# Nanobody mutants against a Parcubacteria phosphoribosyltransferase domain-containing protein

Target sequence: MTVKKQKYTWWQFDRDTRVIAHRIRKLGKKFDGVWGPPRGGLPLAVCLSHALHLPLRSKPTSKTLIVDDIADSGKTLKRFARSRIIATLFYHPQSIVVPNIWLRKKGTKWILFPWEKTA

Starting nanobody, numbered sequentially rather than by an antibody scheme: QVQLVESGGGLVRTGGSLRLSCAASGSTSDAVLTKWYRQAPGLQREWIATIFNDGSVYYASSVEGRFTGSRENEETVYLYLNNLEPEDTAVYYCEVRGPGTAGGYWGQGTQVTVSS

This is the structural model for those sequences.
């Protein structure tokens, strides 16, 4: 049985990055930079670094904005819960971590991100 | 400060239906979703549904089409269990979650027993 896929486009990503940046600004919090777990977190981290005029950090601190493409199982993001602001493009309803900001709920389809080349 | 009570469990025959409720007391203004889990004896806890504060609901494949979640208000959600099978026998738990969390407030659970 072939797993159905949902394409996530560069255009959607560009628009979603702008929405996340807006919501981060509305929090009124100061950050020392942006960090996302490699590899999936890097595209959003780079783009939010530009949009928010914040450094892209190689290692997060207690003041760093944490970003990722999806909060899937939530295990990678768990250590940042309650202590950092976490923003993601997608949230999987079963994830053990609930981000502070997410834009899209993951359904049953596999998400094909635009930076992923394997078919 | 937040206390949760699940209720509505009981003994039903195969094919029967139950309505579970998850009622929170105290302030839940920061809550963004409620999750339902179940745990049968000797098995790991299984996620079965997430009810978002906007009323949308997502289900595990094992219960999709048979279970329906709904939000009554800020304090109460329901889980309607239809076409129950013996494999649905478990203690059912709800969890209320706020943003930026890795855990939340849990209820004591309510027992659902489905007989053949």
């Amino acid at each position: 049985m072939t797993v159905k896929k949902q394409k996530y486009t560069w255009w959607q990503f560009d628009r979603d990055t702008r929405v996340i940046a807006h919501r981060i600004r509305k929090l009124g919090k100061k950050f020392d930079g942006v960090w996302g777990p490699p590899r999936g977190g890097l595209p959003l981290a780079v783009c939010l670094s530009h949009a928010l005029h914040l450094p892209l950090r190689s290692k997060p601190t207690s003041k760093t904005l944490i970003v990722d493409d999806i909060a899937d199982s939530g295990k990678t993001l768990k250590r940042f819960a309650r202590s950092r602001i976490i923003a993601t493009l997608f949230y999987h309803p079963q994830s053990i971590v609930v981000p502070n900001i997410w834009l899209r709920k993951k359904g049953t389809k596999w998400i094909l991100f635009p930076w992923e080349k394997t078919a | 400060q937040v206390q949760l009570v699940e209720s509505g469990g009981g003994l039903v025959r195969t094919g029967g239906s139950l309505r579970l409720s998850c009622a929170a007391s105290g302030s839940t203004s920061d809550a963004v979703l409620t999750k339902w889990y179940r745990q049968a004896p000797g098995l790991q806890r299984e996620w079965i549904a997430t009810i978002f504060n906007d009323g949308s609901v997502y289900y595990a494949s094992s219960v999709e089409g048979r279970f329906t979640g709904s939000r009554e208000n800020e304090e109460t959600v329901y889980l309607y269990l239809n076409n129950l099978e013996p494999e649905d026998t478990a203690v059912y738990y709800c969890e209320v979650r706020g943003p930026g969390t890795a855990g939340g407030y849990w209820g004591q659970g309510t027992q659902v027993t489905v007989s053949s």

All structures and binding outcomes here are predictions, with no measured affinities behind them.

## Mutant 1: p.Phe52Pro/p.Gly100Arg/p.Thr101Tyr

How does this mutant bind compared with the running best, here the starting design?

Result: It is predicted to bind far more weakly. In the starting binder, Phe52 of CDR2 rests against target Tyr91, Pro93, Trp102 and Lys105. In CDR3, Gly100 makes backbone hydrogen bonds with target Arg82, Val98 and Pro99, while Thr101 bonds to that Val98 backbone and touches Arg82. The mutant has no reliable pose, perhaps because it both removes an aromatic ring and crowds a close-fitting loop.

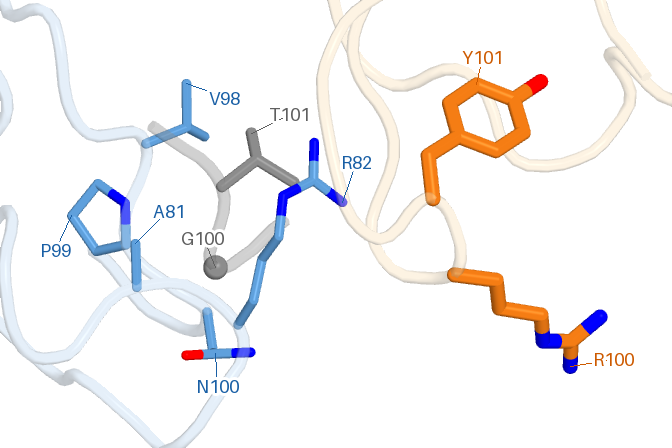
Changes p.Gly100Arg/p.Thr101Tyr, overlaid on the earlier pose near target Arg82, Val98 and Pro99, with old side chains gray, new ones orange and target residues blue. The close-ups each come from a single predicted structure, whose polar contacts are dashed; some don't hold up in repeat predictions, and the text doesn't count them.

## Mutant 2: p.Phe52Gly/p.Gly98Val/p.Thr101Asn

Is it correct to say that this mutant outperforms the running best?

Result: No; it is predicted to underperform badly. Glycine strips away the binder's Phe52 ring, a plausible cause. However, binder Gly98, which only grazes target Val98, and Thr101 change too, and without a dependable pose their effects cannot be separated.

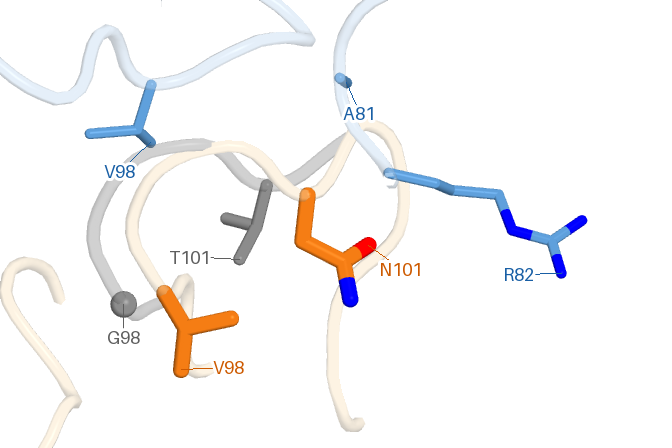
Changes p.Thr101Asn/p.Gly98Val beside target Ala81, Arg82 and Val98.

## Mutant 3: p.Leu33Phe/p.Arg97Gly

Is this pair of changes harmful or helpful?

Result: Very harmful, by prediction. Binder Leu33 in CDR1 sits against target Tyr91 and Val98, while binder Arg97 in CDR3 lies along that valine and hydrogen-bonds to the target's Ile96 backbone. The mutant's placement is uncertain. Phenylalanine may be too bulky for the leucine's space, or glycine may loosen CDR3.

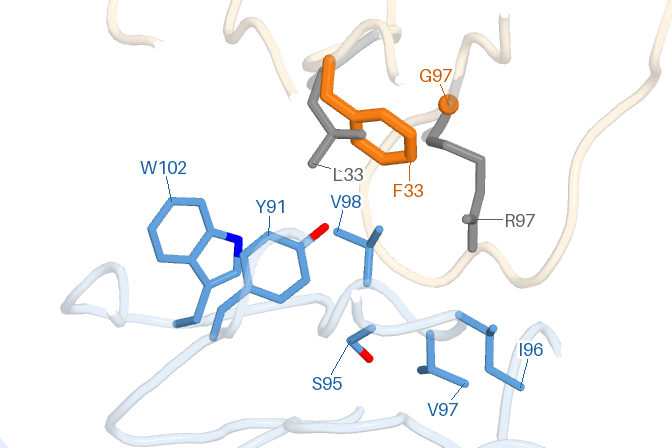
Changes p.Leu33Phe/p.Arg97Gly near target Tyr91, Ile96 and Val98.

## Mutant 4: p.Pro99Arg/p.Gly103Arg

Do these changes bring about stronger binding than that of the running best?

Result: Yes, stronger binding is predicted. Binder Pro99 only skims the target, whereas Arg99 lies against target Asn100 and hydrogen-bonds to its backbone. This may outweigh the losses: binder position 103 gives up its backbone bond to target Arg82, and binder Lys35 its bond to target Tyr91. Both changes are carried forward in the new running best.

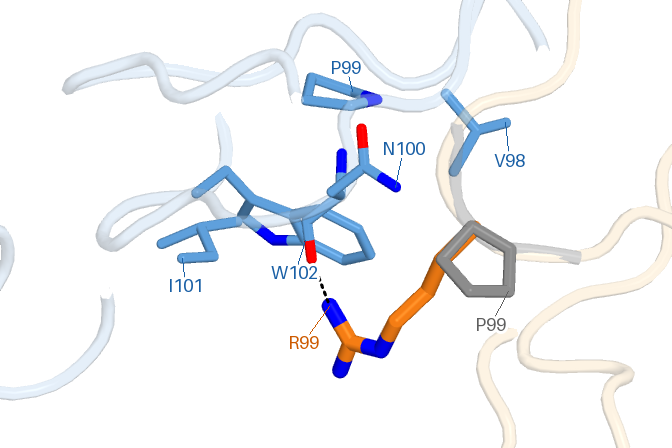
Change p.Pro99Arg beside target Val98 through Trp102.

## Mutant 5: p.Arg97Ser/p.Thr101Val

Describe how this mutant binds compared with the running best.

Result: It is predicted to bind about equally well. Binder Val101, shaped much like threonine, keeps the contact with target Arg82 and the backbone bond to Val98, so the hydroxyl seems dispensable. Binder Ser97 loses the bond to target Ile96, and binder Lys35 its bond to the target's Pro93 backbone, with no evident net cost. The running best stays.

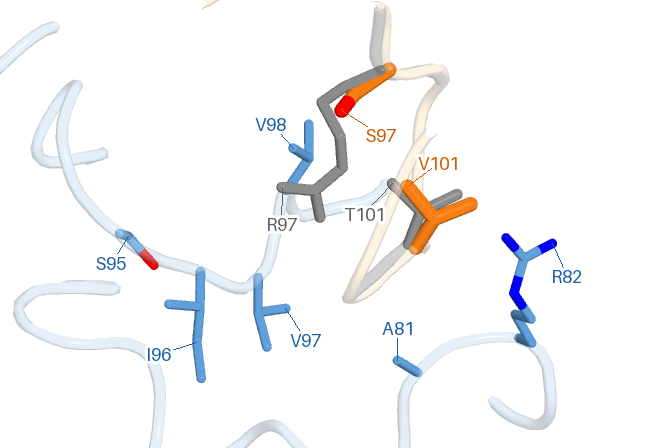
Changes p.Thr101Val/p.Arg97Ser near target Arg82, Ile96 and Val98.

## Mutant 6: p.Tyr58Arg/p.Gly100Ile

Does this mutant outperform the running best?

Result: No; its predicted binding falls far short. Binder Tyr58 in CDR2 covers target Pro93, Lys105 and Gly107, and arginine would put a positive charge near that lysine. Isoleucine adds a branched side chain where binder Gly100 approaches the target backbone. Either could explain why no convincing pose emerges.

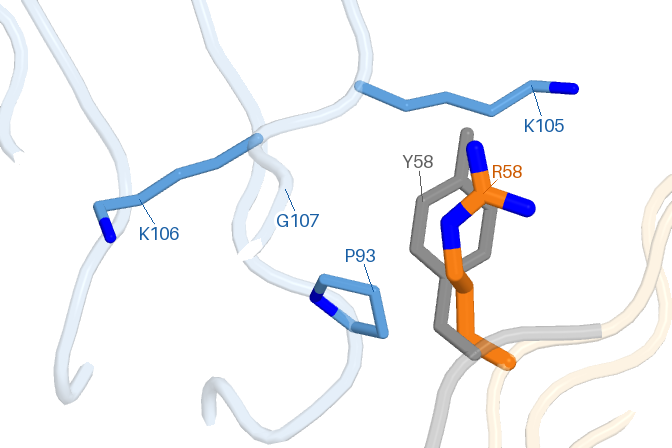
Change p.Tyr58Arg near target Pro93, Lys105 and Gly107.

## Mutant 7: p.Thr28Ile/p.Ser56Asp/p.Gly98Phe

Are these changes harmful or helpful?

Result: Helpful, according to the prediction. In CDR2, binder Ser56 hydrogen-bonds to target Lys105, whereas Asp56 nestles against it and forms a salt bridge. Binder position 28 makes no lasting contact before or after, Phe98 merely brushes the target, and Lys35 loses its bond to target Pro93. The charge pairing is the likeliest benefit, though it is not tested alone. All three changes join the running best.

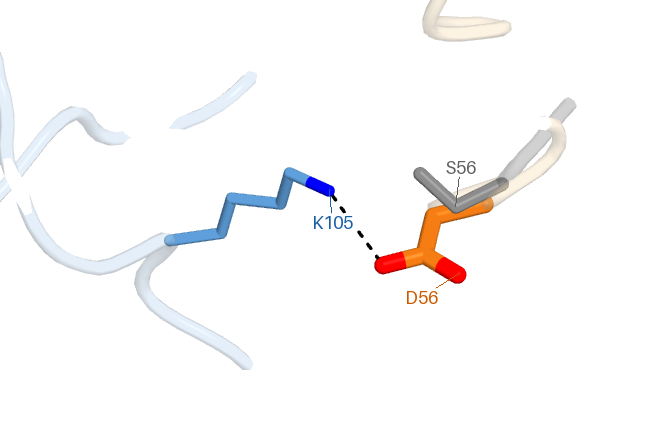
Change p.Ser56Asp beside target Lys105.

## Mutant 8: p.Arg97Leu/p.Arg99Pro

Does this pair bring about stronger binding than that of the running best?

Result: No, predicted binding weakens sharply. Binder Leu97 still touches target Val98 but cannot hydrogen-bond to Ile96, and binder Pro99 loses the bond to target Asn100, scarcely reaching it. Since mutant 5 tolerates losing the Ile96 bond, suspicion falls on position 99 or on removing both arginines together.

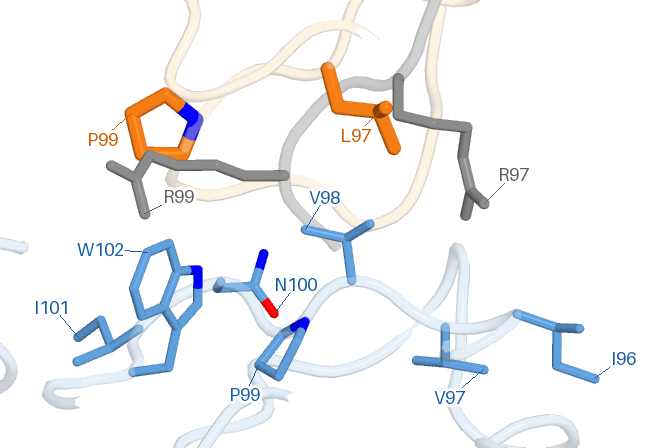
Changes p.Arg99Pro/p.Arg97Leu along target Ile96 through Trp102.

## Mutant 9: p.Lys35Ser/p.Gly100Leu/p.Arg103Tyr

How does this mutant bind compared with the running best?

Result: It is expected to bind much more weakly. Binder Lys35 in CDR1 hydrogen-bonds to the target's Ser95 backbone, probably beyond a serine's reach, and leucine may crowd the backbone pairing at binder position 100. Binder Arg103 has little contact to lose, only grazing target Arg82. The mutant cannot be placed reliably, so these remain inferences.

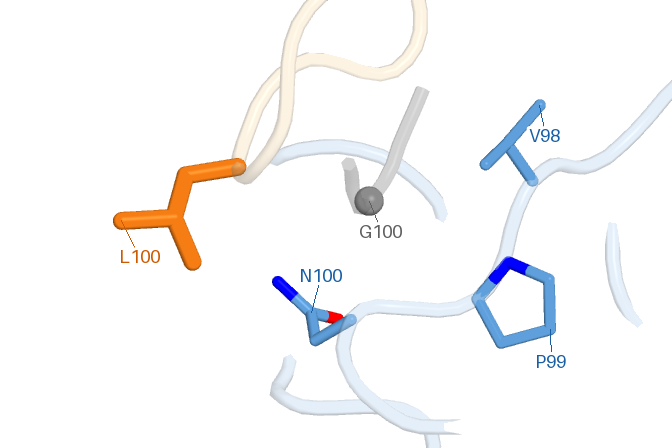
Change p.Gly100Leu, overlaid on the earlier pose near target Val98, Pro99 and Asn100.

## Mutant 10: p.Tyr58Asp/p.Arg97Pro

Is it correct to say that this mutant outperforms the running best?

Result: No; it is predicted to underperform by a wide margin. Although target Lys105 is nearby, aspartate cannot supply the broad surface that binder Tyr58 lays over it and Pro93. Proline at binder position 97 may also distort CDR3. There is no trustworthy pose to distinguish these possibilities.

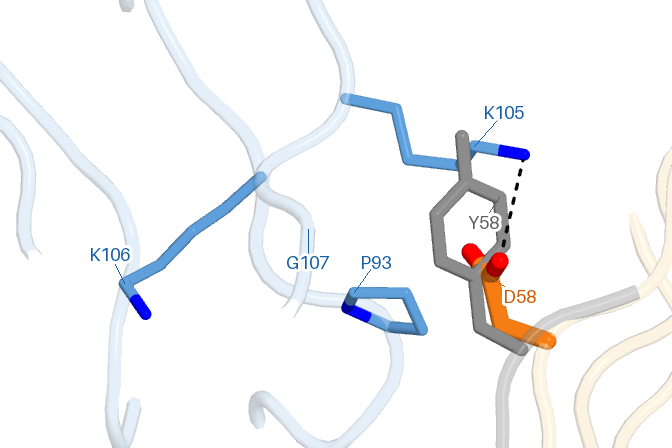
Change p.Tyr58Asp near target Pro93, Lys105 and Gly107.

## Mutant 11: p.Phe52Pro/p.Ala102Tyr

Is this combination harmful or helpful?

Result: Strongly harmful, the prediction suggests. Binder Tyr102 in CDR3 leans on target Lys78 and Ala81, which alanine hardly touches, and binder Lys35 regains its bond to target Pro93. But binder Pro52 keeps only Lys105 among the phenylalanine's partners, and binder Asp54 and Asp56 lose their salt bridges to that lysine. The ring may therefore help hold CDR2 in position.

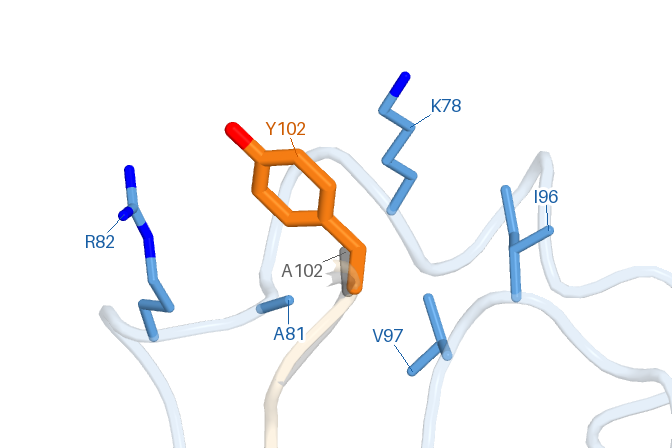
Change p.Ala102Tyr near target Lys78, Ala81 and Arg82.

## Mutant 12: p.Leu33Tyr/p.Asp56Ser/p.Ala102Val

Do these changes bring about stronger binding than that of the running best?

Result: No, modelled binding becomes far weaker. Serine removes the charge that pairs binder position 56 with target Lys105, and valine enlarges the lightly engaged binder Ala102. Earlier designs dock with Ser56, so the lack of a clear pose points more toward the other changes, particularly an aromatic ring replacing binder Leu33, as in mutant 3.

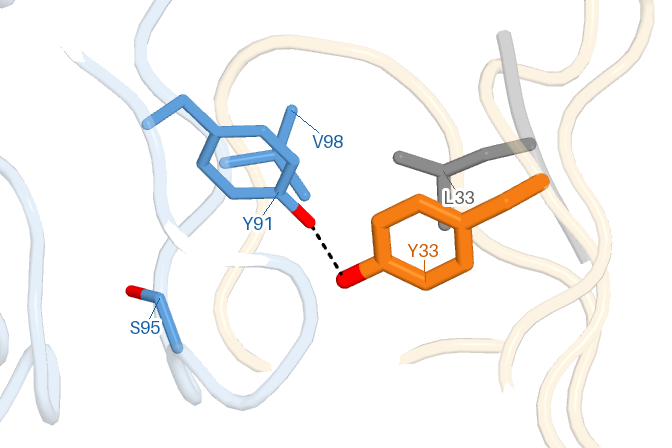
Change p.Leu33Tyr near target Tyr91, Ser95 and Val98.

## Mutant 13: p.Phe52His/p.Asp54Glu

Describe how this mutant binds compared with the running best.

Result: It is predicted to bind far less tightly, and its pose is unresolved. Glutamate preserves the charge with which binder Asp54 pairs with target Lys105. Histidine is smaller and more polar than binder Phe52, so it may be a poor partner for target Tyr91, Pro93 and Trp102.

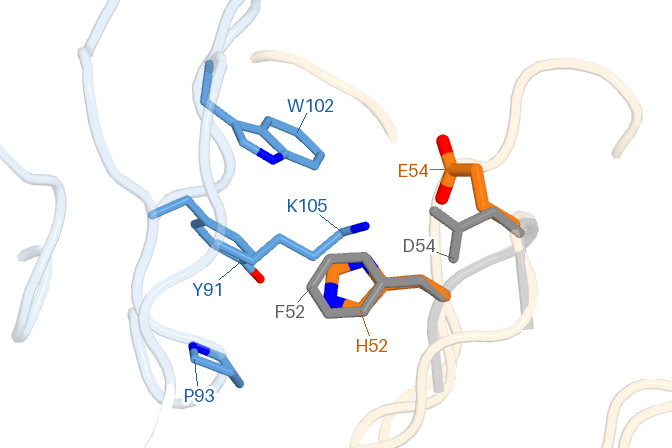
Changes p.Phe52His/p.Asp54Glu near target Tyr91, Pro93, Trp102 and Lys105.

## Mutant 14: p.Phe52Trp/p.Gly100Gln

Does this mutant outperform the running best?

Result: No; it is computed to bind much more weakly, with no settled pose. Tryptophan keeps binder position 52 aromatic but may overfill the space among target Tyr91, Pro93 and Trp102. Glutamine may obstruct the backbone approach of binder Gly100, as other side chains there appear to.

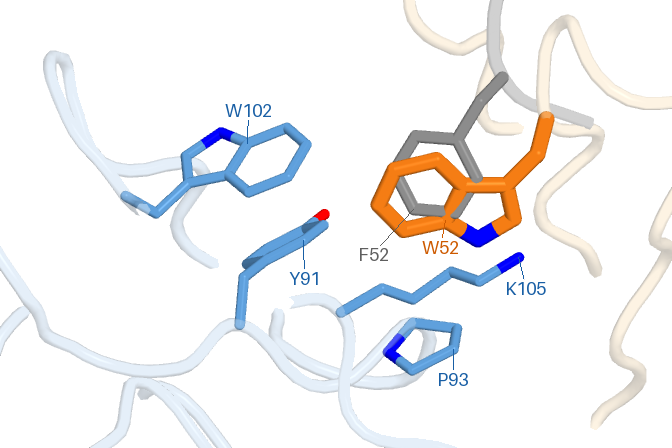
Change p.Phe52Trp near target Tyr91, Pro93, Trp102 and Lys105.

## Mutant 15: p.Thr34Arg/p.Asp54Glu

Are these changes harmful or helpful?

Result: Helpful, as modelled. Binder Glu54 keeps the salt bridge to target Lys105, while position 34 in CDR1 has no stable target contact with either residue. Elsewhere, binder Lys35 recovers its bond to the target's Pro93 backbone, and binder Arg99 gains contact with target Trp102. The benefit may be indirect, and neither change can be credited alone. Tolerance of Glu54 also points to histidine as the problem in mutant 13. This becomes the running best.

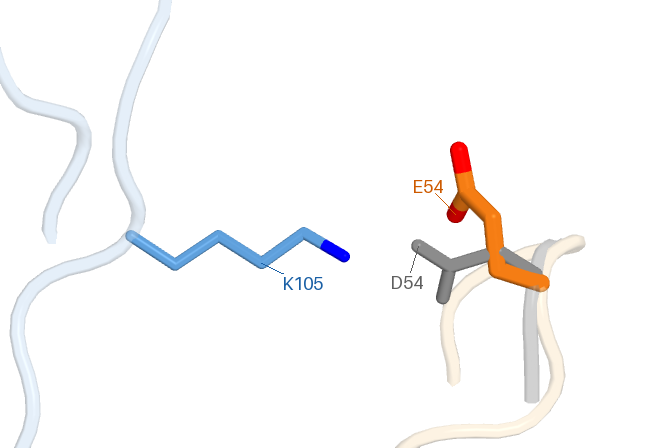
Change p.Asp54Glu beside target Lys105.

## Mutant 16: p.Tyr58Phe/p.Gly100Leu

Does this pair bring about stronger binding than that of the running best?

Result: No, predicted binding drops steeply and the pose becomes uncertain. Phenylalanine removes only the hydroxyl of binder Tyr58, keeping the ring that covers target Pro93 and Lys105. With so mild a partner change, leucine in place of binder Gly100 is the likelier cause.

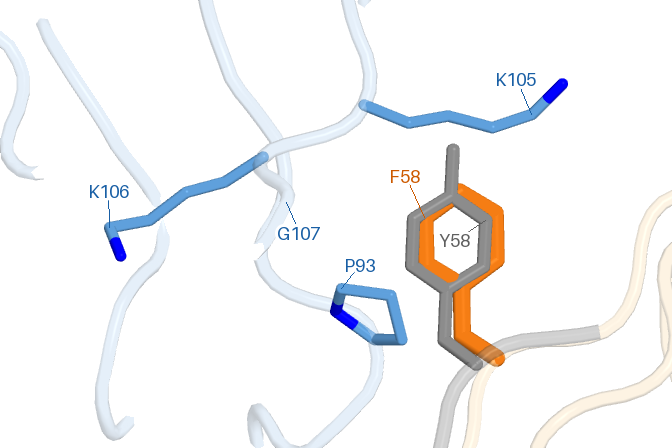
Change p.Tyr58Phe near target Pro93, Lys105 and Gly107.

## Mutant 17: p.Arg34Met/p.Arg99Pro

How does this mutant bind compared with the running best?

Result: It is predicted to bind more weakly. Binder Met34, like Arg34, makes no lasting target contact. Binder Pro99 still touches target Asn100 but loses the hydrogen bond there and the contact with Trp102, while binder Asp56 no longer lies snugly against target Lys105. These losses seem to outweigh any relief from removing the like charge of binder Arg99 near target Arg23. The running best stays.

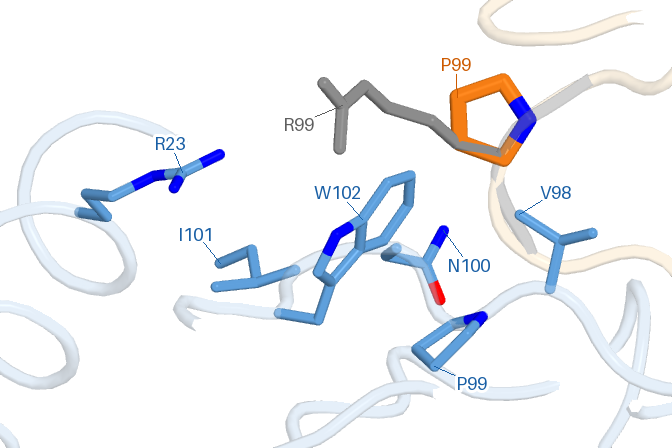
Change p.Arg99Pro near target Arg23, Asn100 and Trp102.

## The overall best

Mutant 15 is the overall best, predicted to bind far better than the start, with a confidently modelled interface. It carries p.Thr28Ile/p.Thr34Arg/p.Asp54Glu/p.Ser56Asp/p.Gly98Phe/p.Pro99Arg/p.Gly103Arg.

Final sequence: QVQLVESGGGLVRTGGSLRLSCAASGSISDAVLRKWYRQAPGLQREWIATIFNEGDVYYASSVEGRFTGSRENEETVYLYLNNLEPEDTAVYYCEVRFRGTARGYWGQGTQVTVSS

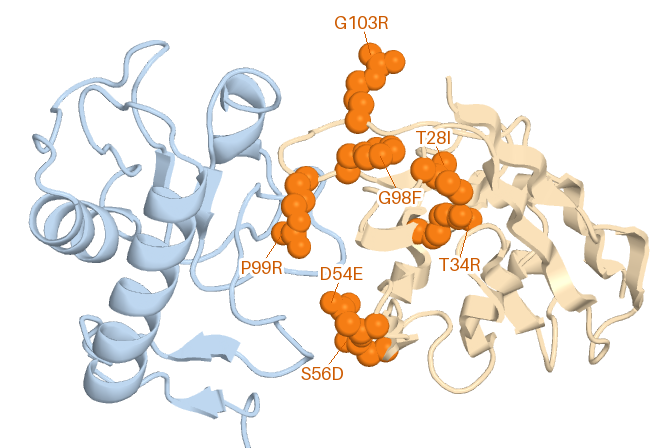
The whole final complex, with the target pale blue, the binder pale orange and side chains that differ from the start as orange spheres.

## What this target wants from a binder

The predictions favor a hydrophobic core over target Tyr91, Pro93, Val98 and Trp102, built from binder Val32, Leu33, Trp47, Phe52 and Tyr58, with Lys35 and Thr50 hydrogen-bonding to the target backbone. Around target Lys105, they favor acidic side chains at binder positions 54 and 56.

In CDR3, they favor glycine at 100 for close backbone pairing and arginine at 99 to reach target Asn100 and Trp102. Binder position 101 works through its backbone, and Thr101 with Arg97 performs about as well as Val101 with Ser97.

The predictions argue against replacing binder Phe52, Gly100 or Lys35, putting an aromatic ring at 33 or a charge at 58, and placing glycine, leucine or proline at 97. Because every mutant combines changes, the case is strongest where the pattern recurs, at Phe52 and Gly100.